Interviewer: The target is a LuxR family transcriptional regulator from Bacteroidota: MSKIHILIVEDDPFIAEDIREALTNIDYQVVGIAHTKIEAINLLEQTSPDIVLLDINLGDNLDGILIAEAINSDFQIPFLYLTSYSNKEIIDKVKHTLPMGYIVKPFDEADLFSAIEIAVSNYYKFNKTEALHLELINNTISNTITQKEFDILKDIYQGSTNNQMAETHFVSINTIKTHIKSIYEKLDVHSRSEVIIKLKTITNS

The starting design is an 80-residue minibinder: MIMPKSSAFNLMLVSFNGYFYENTEEKIDEVLEIYDEMEKEEDEYVDADEVLEELKEKLGDDAEERYDTFEDVVDDYEDL

The two are predicted to dock like this:
Amino acid sequence: MSKIHILIVEDDPFIAEDIREALTNIDYQVVGIAHTKIEAINLLEQTSPDIVLLDINLGDNLDGILIAEAINSDFQIPFLYLTSYSNKEIIDKVKHTLPMGYIVKPFDEADLFSAIEIAVSNYYKFNKTEALHLELINNTISNTITQKEFDILKDIYQGSTNNQMAETHFVSINTIKTHIKSIYEKLDVHSRSEVIIKLKTITNS
Amino acid sequence: MIMPKSSAFNLMLVSFNGYFYENTEEKIDEVLEIYDEMEKEEDEYVDADEVLEELKEKLGDDAEERYDTFEDVVDDYEDL
Repeated sequence: MSKIHILIVEDDPFIAEDIREALTNIDYQVVGIAHTKIEAINLLEQTSPDIVLLDINLGDNLDGILIAEAINSDFQIPFLYLTSYSNKEIIDKVKHTLPMGYIVKPFDEADLFSAIEIAVSNYYKFNKTEALHLELINNTISNTITQKEFDILKDIYQGSTNNQMAETHFVSINTIKTHIKSIYEKLDVHSRSEVIIKLKTITNS
Repeated sequence: MIMPKSSAFNLMLVSFNGYFYENTEEKIDEVLEIYDEMEKEEDEYVDADEVLEELKEKLGDDAEERYDTFEDVVDDYEDL
């Protein structure tokens, strides 16, 4: 089972370890921890993460902005900024780097889960991807996706909310959730982000 | 749903992220002002439904997709 791969960029090793433990508890895979800009760039090249958690205040000089710029130019993956509450003004200064969101310290496991899930979903909503093909998906699994499930999958990949899908398909939210559970089972995934990353991999292969 | 103020703020920030860079700085300040108002309150917890209603009142119909997103992230938070 493929988990979402996360790179942590945080110069405080105690905070980084706390983040790693929290991410592991909610079934993400931490593929690296970088404490400096140089380490972050090296790990980006070596580990191919699906998303980066990036401290804005890396060291004394806001190296987080430089790392974000490198991600946008060279790696093209989503990232979330980590920030302290006292840094509200800095959010305005860094929004031009187009993060998928911000997580303000202190945070809990549910904060991390919700932020990562929506960040992955939003990233592929903004970045055009190749169309999904039901036949390609079904070639990868034994219990195949139905046409109805494929229509839901297309909505998931486009970043539709549960309410939007319920409206589009003229069904209840509970019906949408039932279809999503069936899709997760067939694709052997456990979250919306895993669906999106798996479909991206299938489409790009 | 009742959650810590810090969690409600984090869910706001991720739900409205696209709104921040697609819009003027005035609209960004409106979202951040909701957090500032929550910090003035003595309670450590907030009701996410009330936060959403304040967002709707400040931002109106222009942010409708963001309200649906906020509901989804609150659902994710609750389910974990």

Where do they meet?

Designer: Every structure and outcome here is computed, with no binding measurements behind it. Binder helix 1 lies against the target's Y102 to V104 strand, and the following loop reaches target L98 and M100. Helix 2 meets target Y85 and K88, while helix 4 runs along target F113 to I118. Mutations always refer to the binder.

Interviewer: L11, in helix 1, has no steady target partner. Is L11S an upgrade?

Designer: No, a large predicted downgrade, with no reliable bound arrangement. Contacts don't explain it, though leucine may support the binder's own fold.

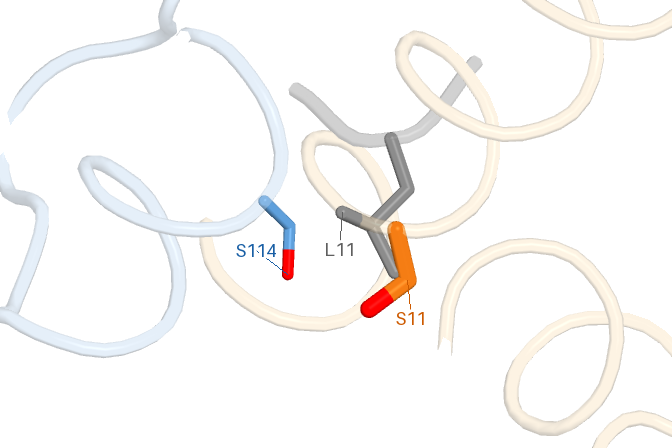
L11S near target S114, with the old side chain gray, the new one orange and target residues blue. Dashes in these pictures mark polar contacts in a single prediction; some don't hold up in repeat predictions, and the text doesn't count them.

Interviewer: Loop residue N17 touches target M100 and G101, hydrogen-bonding to the M100 backbone. True or false: N17S would outperform the incumbent, our best design so far.

Designer: True, it is predicted to, and N17S is kept. Serine gives up that bond and rests against target G101 and Y102, while binder Y19 gains target L98 and M100. A smaller residue may let the loop settle closer.

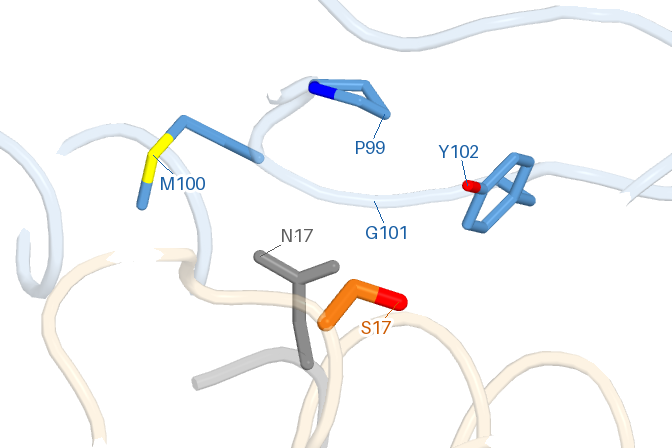
N17S beside target M100, G101 and Y102.

Interviewer: V73, in helix 4, contacts target F113, S114 and E117. Predict how V73A affects complex formation.

Designer: It is predicted to leave it about unchanged, so valine stays. Alanine retains only S114, but binder T69 picks up target I118, perhaps compensating.

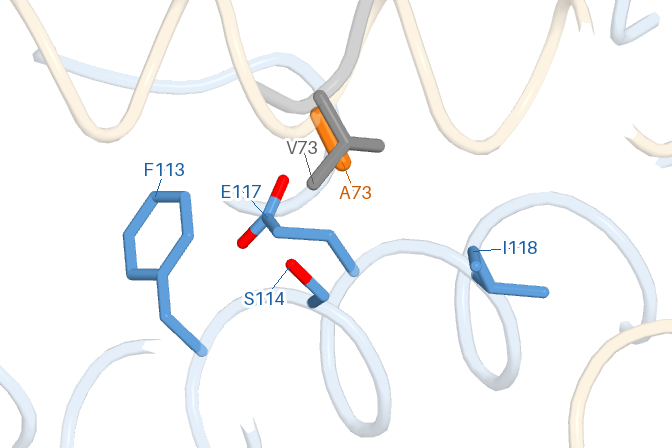
V73A with target F113, S114, E117 and I118.

Interviewer: L13 in helix 1 rests on target Y102, and Y77 in helix 4 on target A110 and F113. Is L13E+Y77R an upgrade?

Designer: No, a predicted downgrade. Arginine forms a salt bridge with target D111, but glutamate only grazes Y102 and the binder shifts, losing loop contacts. Either new charge could be responsible.

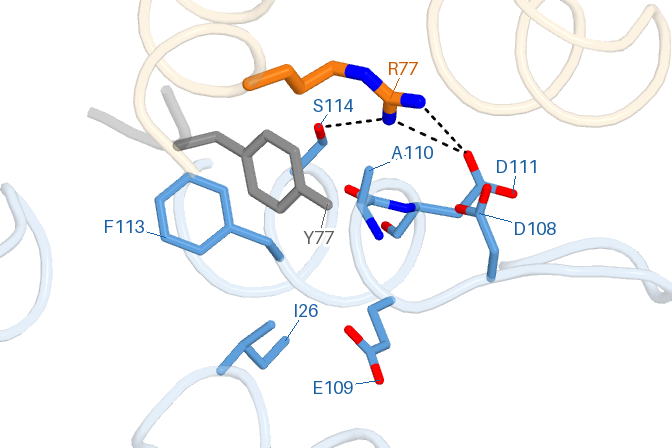
Y77R near target A110, D111 and F113.

Interviewer: D72 in helix 4 bonds with target N162 and R192, and the binder's terminal L80 touches target I26 and F113. True or false: D72E+L80V would outperform the incumbent.

Designer: False, it is expected to underperform badly. Both residues keep those partners, so the contacts offer little explanation, and neither mutation can be singled out.

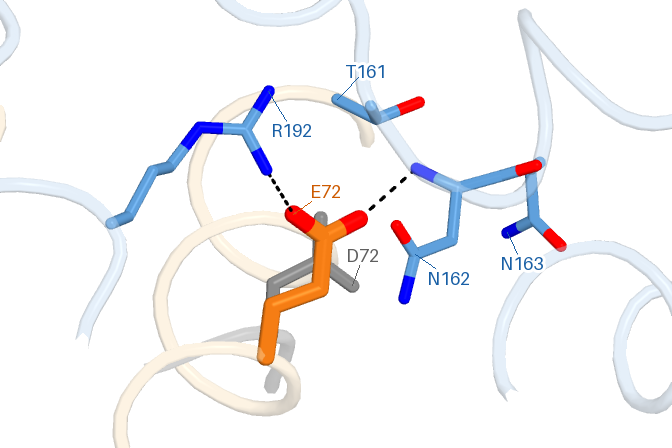
D72E with target T161, N162 and R192.

Interviewer: Predict the effect of L80N alone, replacing that leucine against target I26 and F113.

Designer: Complex formation is predicted to be disfavoured. Asparagine leaves both and hydrogen-bonds to the backbone of target H190, apparently a poor trade for hydrophobic contact.

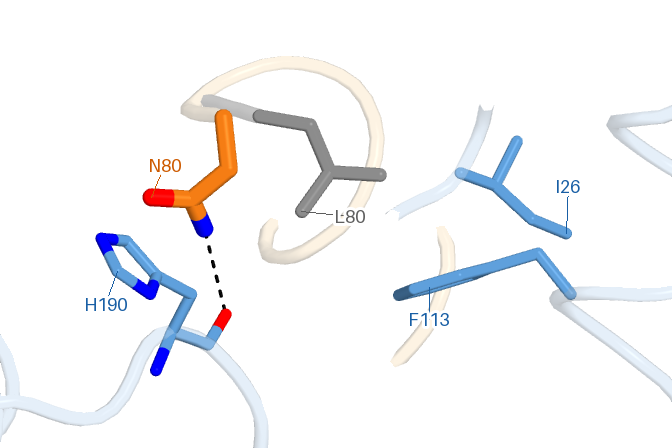
L80N with target I26, F113 and H190.

Interviewer: Binder V73 still touches target F113, S114 and E117. Nearby, binder D76 touches F113, hydrogen-bonds to target Y184 and R192, and sits close to E117. Is V73A+D76L an upgrade?

Designer: Yes, a predicted upgrade, and both are kept. Leucine covers target F113, S114 and I118, while alanine touches I118 and bonds to S114 through its backbone. Since V73A alone ties, D76L probably drives the gain, replacing charge repulsion with hydrophobic packing, though alanine may make room for it.

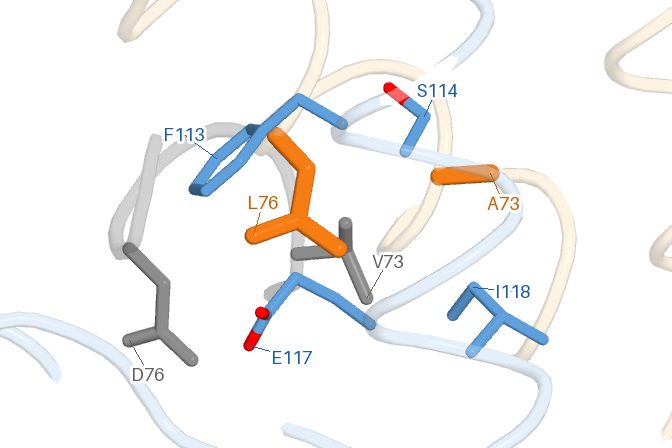
V73A+D76L near target F113, S114, E117 and I118, with the old binder laid onto the new pose.

Interviewer: Binder A73 now sits against target S114 and I118. True or false: A73R would outperform the incumbent.

Designer: False, its predicted binding is far weaker. Arginine keeps I118 but loses the S114 bond and approaches target R192. Bulk and like charges plausibly both hurt.

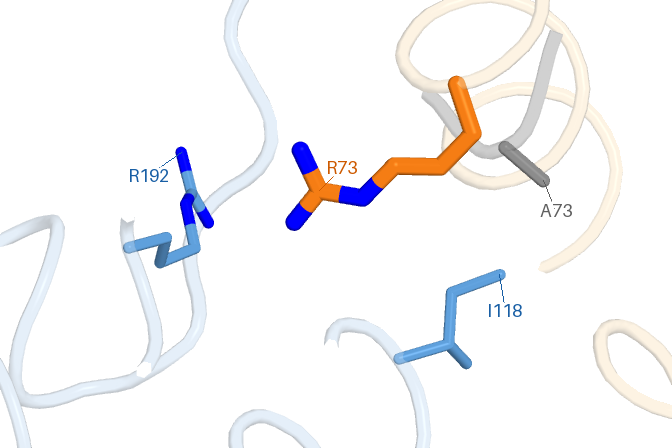
A73R with target I118 and R192.

Interviewer: S6, in helix 1, skims target P106. Predict the outcome of S6F+A73Q, again replacing the alanine beside S114 and I118.

Designer: Complex formation is predicted to be strongly disfavoured, although phenylalanine settles on P106 and glutamine keeps both partners. Crowding at position 73 would fit the arginine round, but S6F may contribute.

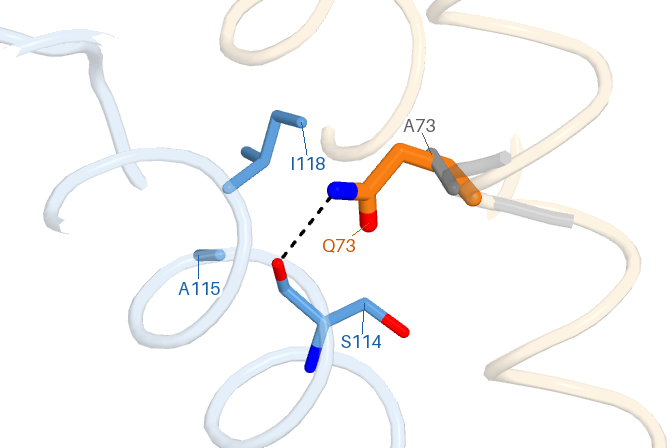
A73Q with target S114, A115 and I118.

Interviewer: In the binder's loop, Y19 lies on target L98 and M100, and Y21 brushes target N122. Is Y19V+Y21N an upgrade?

Designer: No, more of a sidegrade in the predictions, so it isn't kept. Valine holds only L98, and asparagine has no steady partner. Neither ring seems essential.

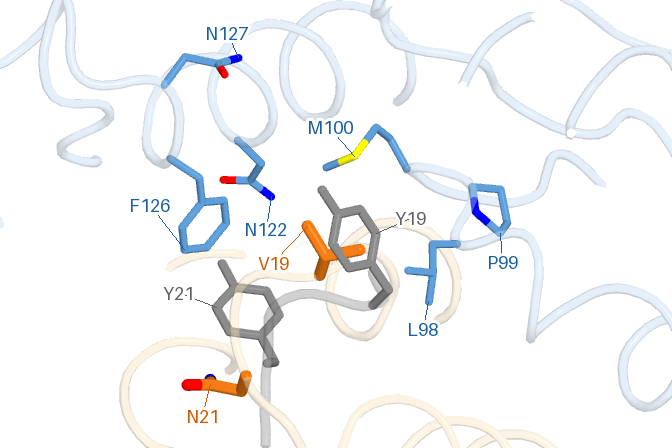
Y19V+Y21N near target L98, M100 and N122.

Interviewer: Binder L13 contacts target Y102, and binder L76 covers target F113, S114 and I118. True or false: L13E+L76A would outperform the incumbent.

Designer: False, it is predicted to underperform. Glutamate still touches Y102, while alanine loses I118. Both reduce hydrophobic surface, a likely cost. L13E features in two losing rounds, but never alone.

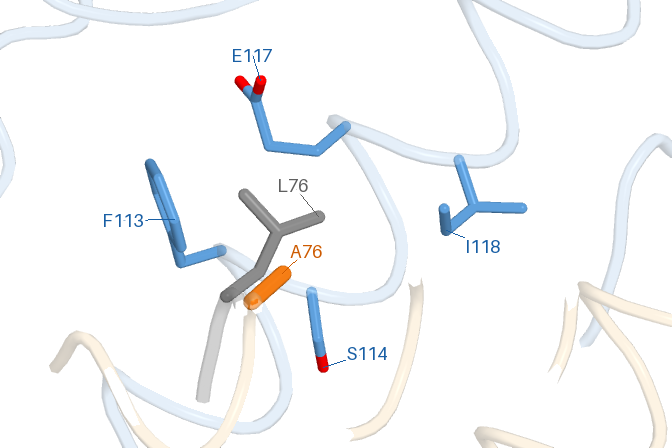
L76A with target F113, S114 and I118.

Interviewer: Binder Y21 grazes target N122, and E71 in helix 4 hydrogen-bonds to target N163. Predict the outcome of Y21F+E71D.

Designer: Complex formation is predicted to be essentially unaffected, and the incumbent stays. Phenylalanine finds target F126, while the shorter aspartate hardly reaches N163. These changes may cancel, or both may matter little.

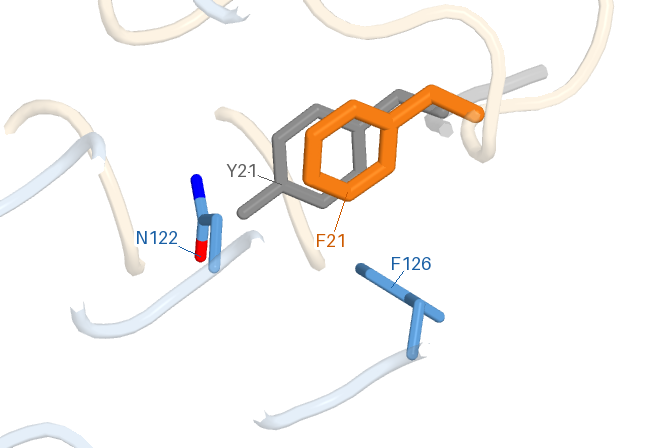
Y21F with target N122 and F126.

Interviewer: N10, in helix 1, lies on target I103 and V104, bonding to the V104 backbone. Binder L80 touches target I26, E109, A110 and F113. Is N10F+L80Y an upgrade?

Designer: No, a steep predicted downgrade. Tyrosine keeps those partners and adds a hydrogen bond to E109. Phenylalanine stays on the strand but cannot make asparagine's bond. That loss is a plausible cause, as is either ring's bulk.

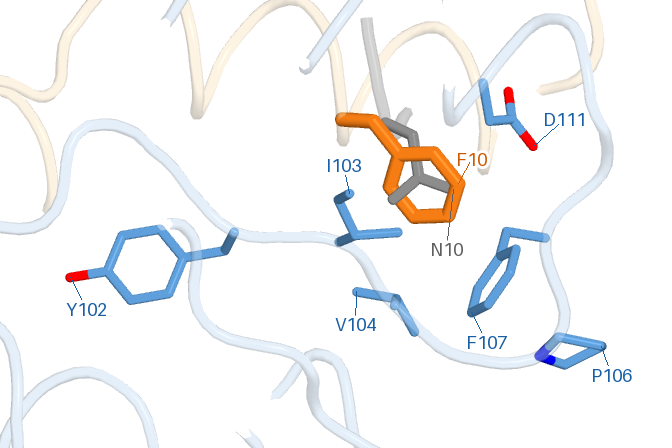
N10F with target I103, V104 and D111.

Interviewer: L76, in helix 4, rests against target F113, S114 and I118. True or false: L76M would outperform the incumbent.

Designer: False, the two are predicted to tie, so leucine stays. Methionine keeps those partners and also reaches target E117 and R192. Either sizeable hydrophobic side chain seems to cover this patch about equally well.

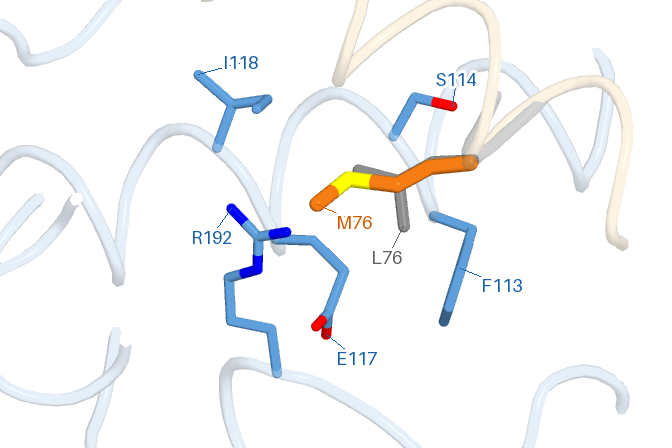
L76M with target F113, S114, E117, I118 and R192.

Interviewer: Binder N10 bonds to the backbone of target V104, while D68 in helix 4 only brushes target T161 and Q164. Predict the outcome of N10R+D68R.

Designer: Complex formation is predicted to be strongly disfavoured. Binder R10 bonds to the backbone of target V104 and P106 and pairs with target D111, while binder R68 has no lasting partner. The added contacts don't explain the result. Position 10 may need a compact residue, though D68R could share the blame.

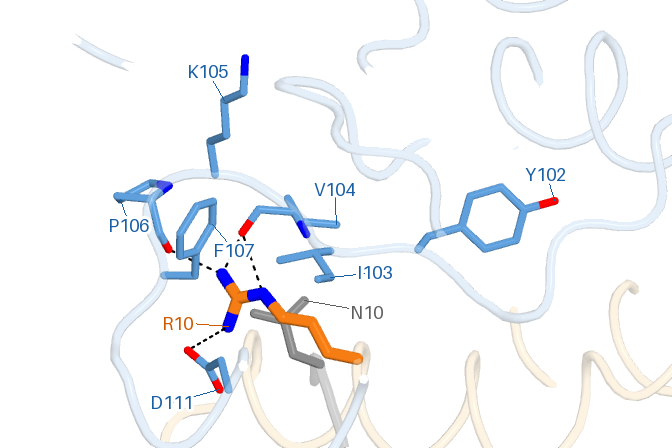
N10R with target V104, P106 and D111.

Interviewer: T69, in helix 4, touches target I118. Is T69S an upgrade?

Designer: No, a predicted sidegrade, so threonine stays. Serine exchanges I118 for a hydrogen bond to target N122, seemingly an even trade.

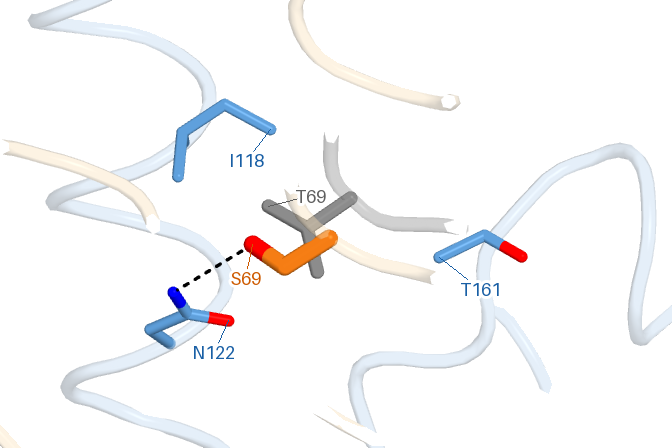
T69S with target I118 and N122.

Interviewer: F9 in helix 1 contacts target S86 and V104, and loop residue Y19 covers target L98 and M100. True or false: F9L+Y19P would outperform the incumbent.

Designer: True, it is predicted to bind better, and both are kept. Leucine meets target Y85 and V104, proline retains L98, and binder Y35 and D36 gain contact with Y85. Leucine may let helix 2 approach, or proline may stiffen the loop; this round cannot separate them.

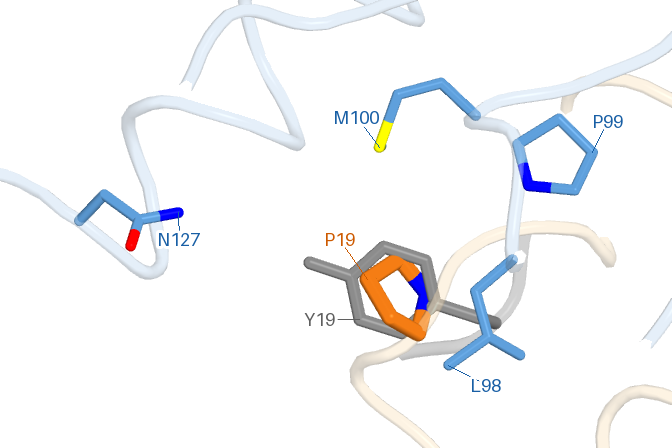
Y19P with target L98, P99 and M100.

Interviewer: Which design ranks best overall?

Designer: The one with N17S+V73A+D76L+F9L+Y19P, predicted to bind far better than the start, with a confidently modelled interface: MIMPKSSALNLMLVSFSGPFYENTEEKIDEVLEIYDEMEKEEDEYVDADEVLEELKEKLGDDAEERYDTFEDAVDLYEDL

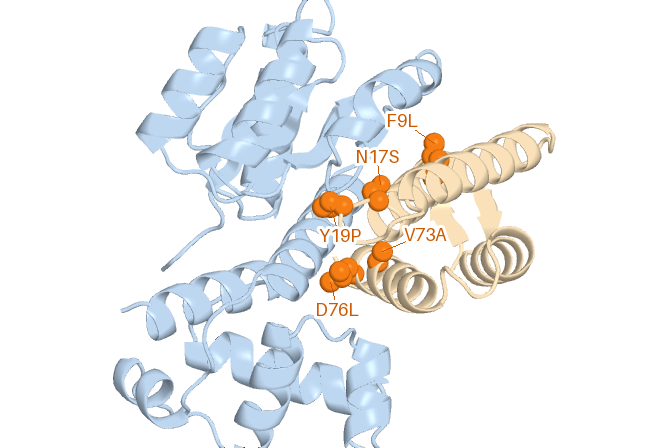
The whole final complex, target pale blue and binder pale orange, with changed side chains as orange spheres.

Interviewer: What does this target want from a binder?

Designer: The predictions favour hydrophobic cover for target F113 and I118 from leucine or methionine at binder position 76, with a small residue at 73 and leucine at 80 against target I26. Along the target strand, they favour keeping binder N10, compact and hydrogen-bonded to the backbone, and binder L13 against target Y102, though that evidence comes from paired mutations. Serine suits 17, leucine at 9 with proline at 19 works as a pair, and binder L11 matters despite lacking steady target contact. Around these, binder D36 and D72 pair with target K88 and R192.

The predictions argue against aspartate at 76 beside target E117, long side chains at 73, bulky ones at 10, and polar replacements for the binder's leucines at 11 and 80.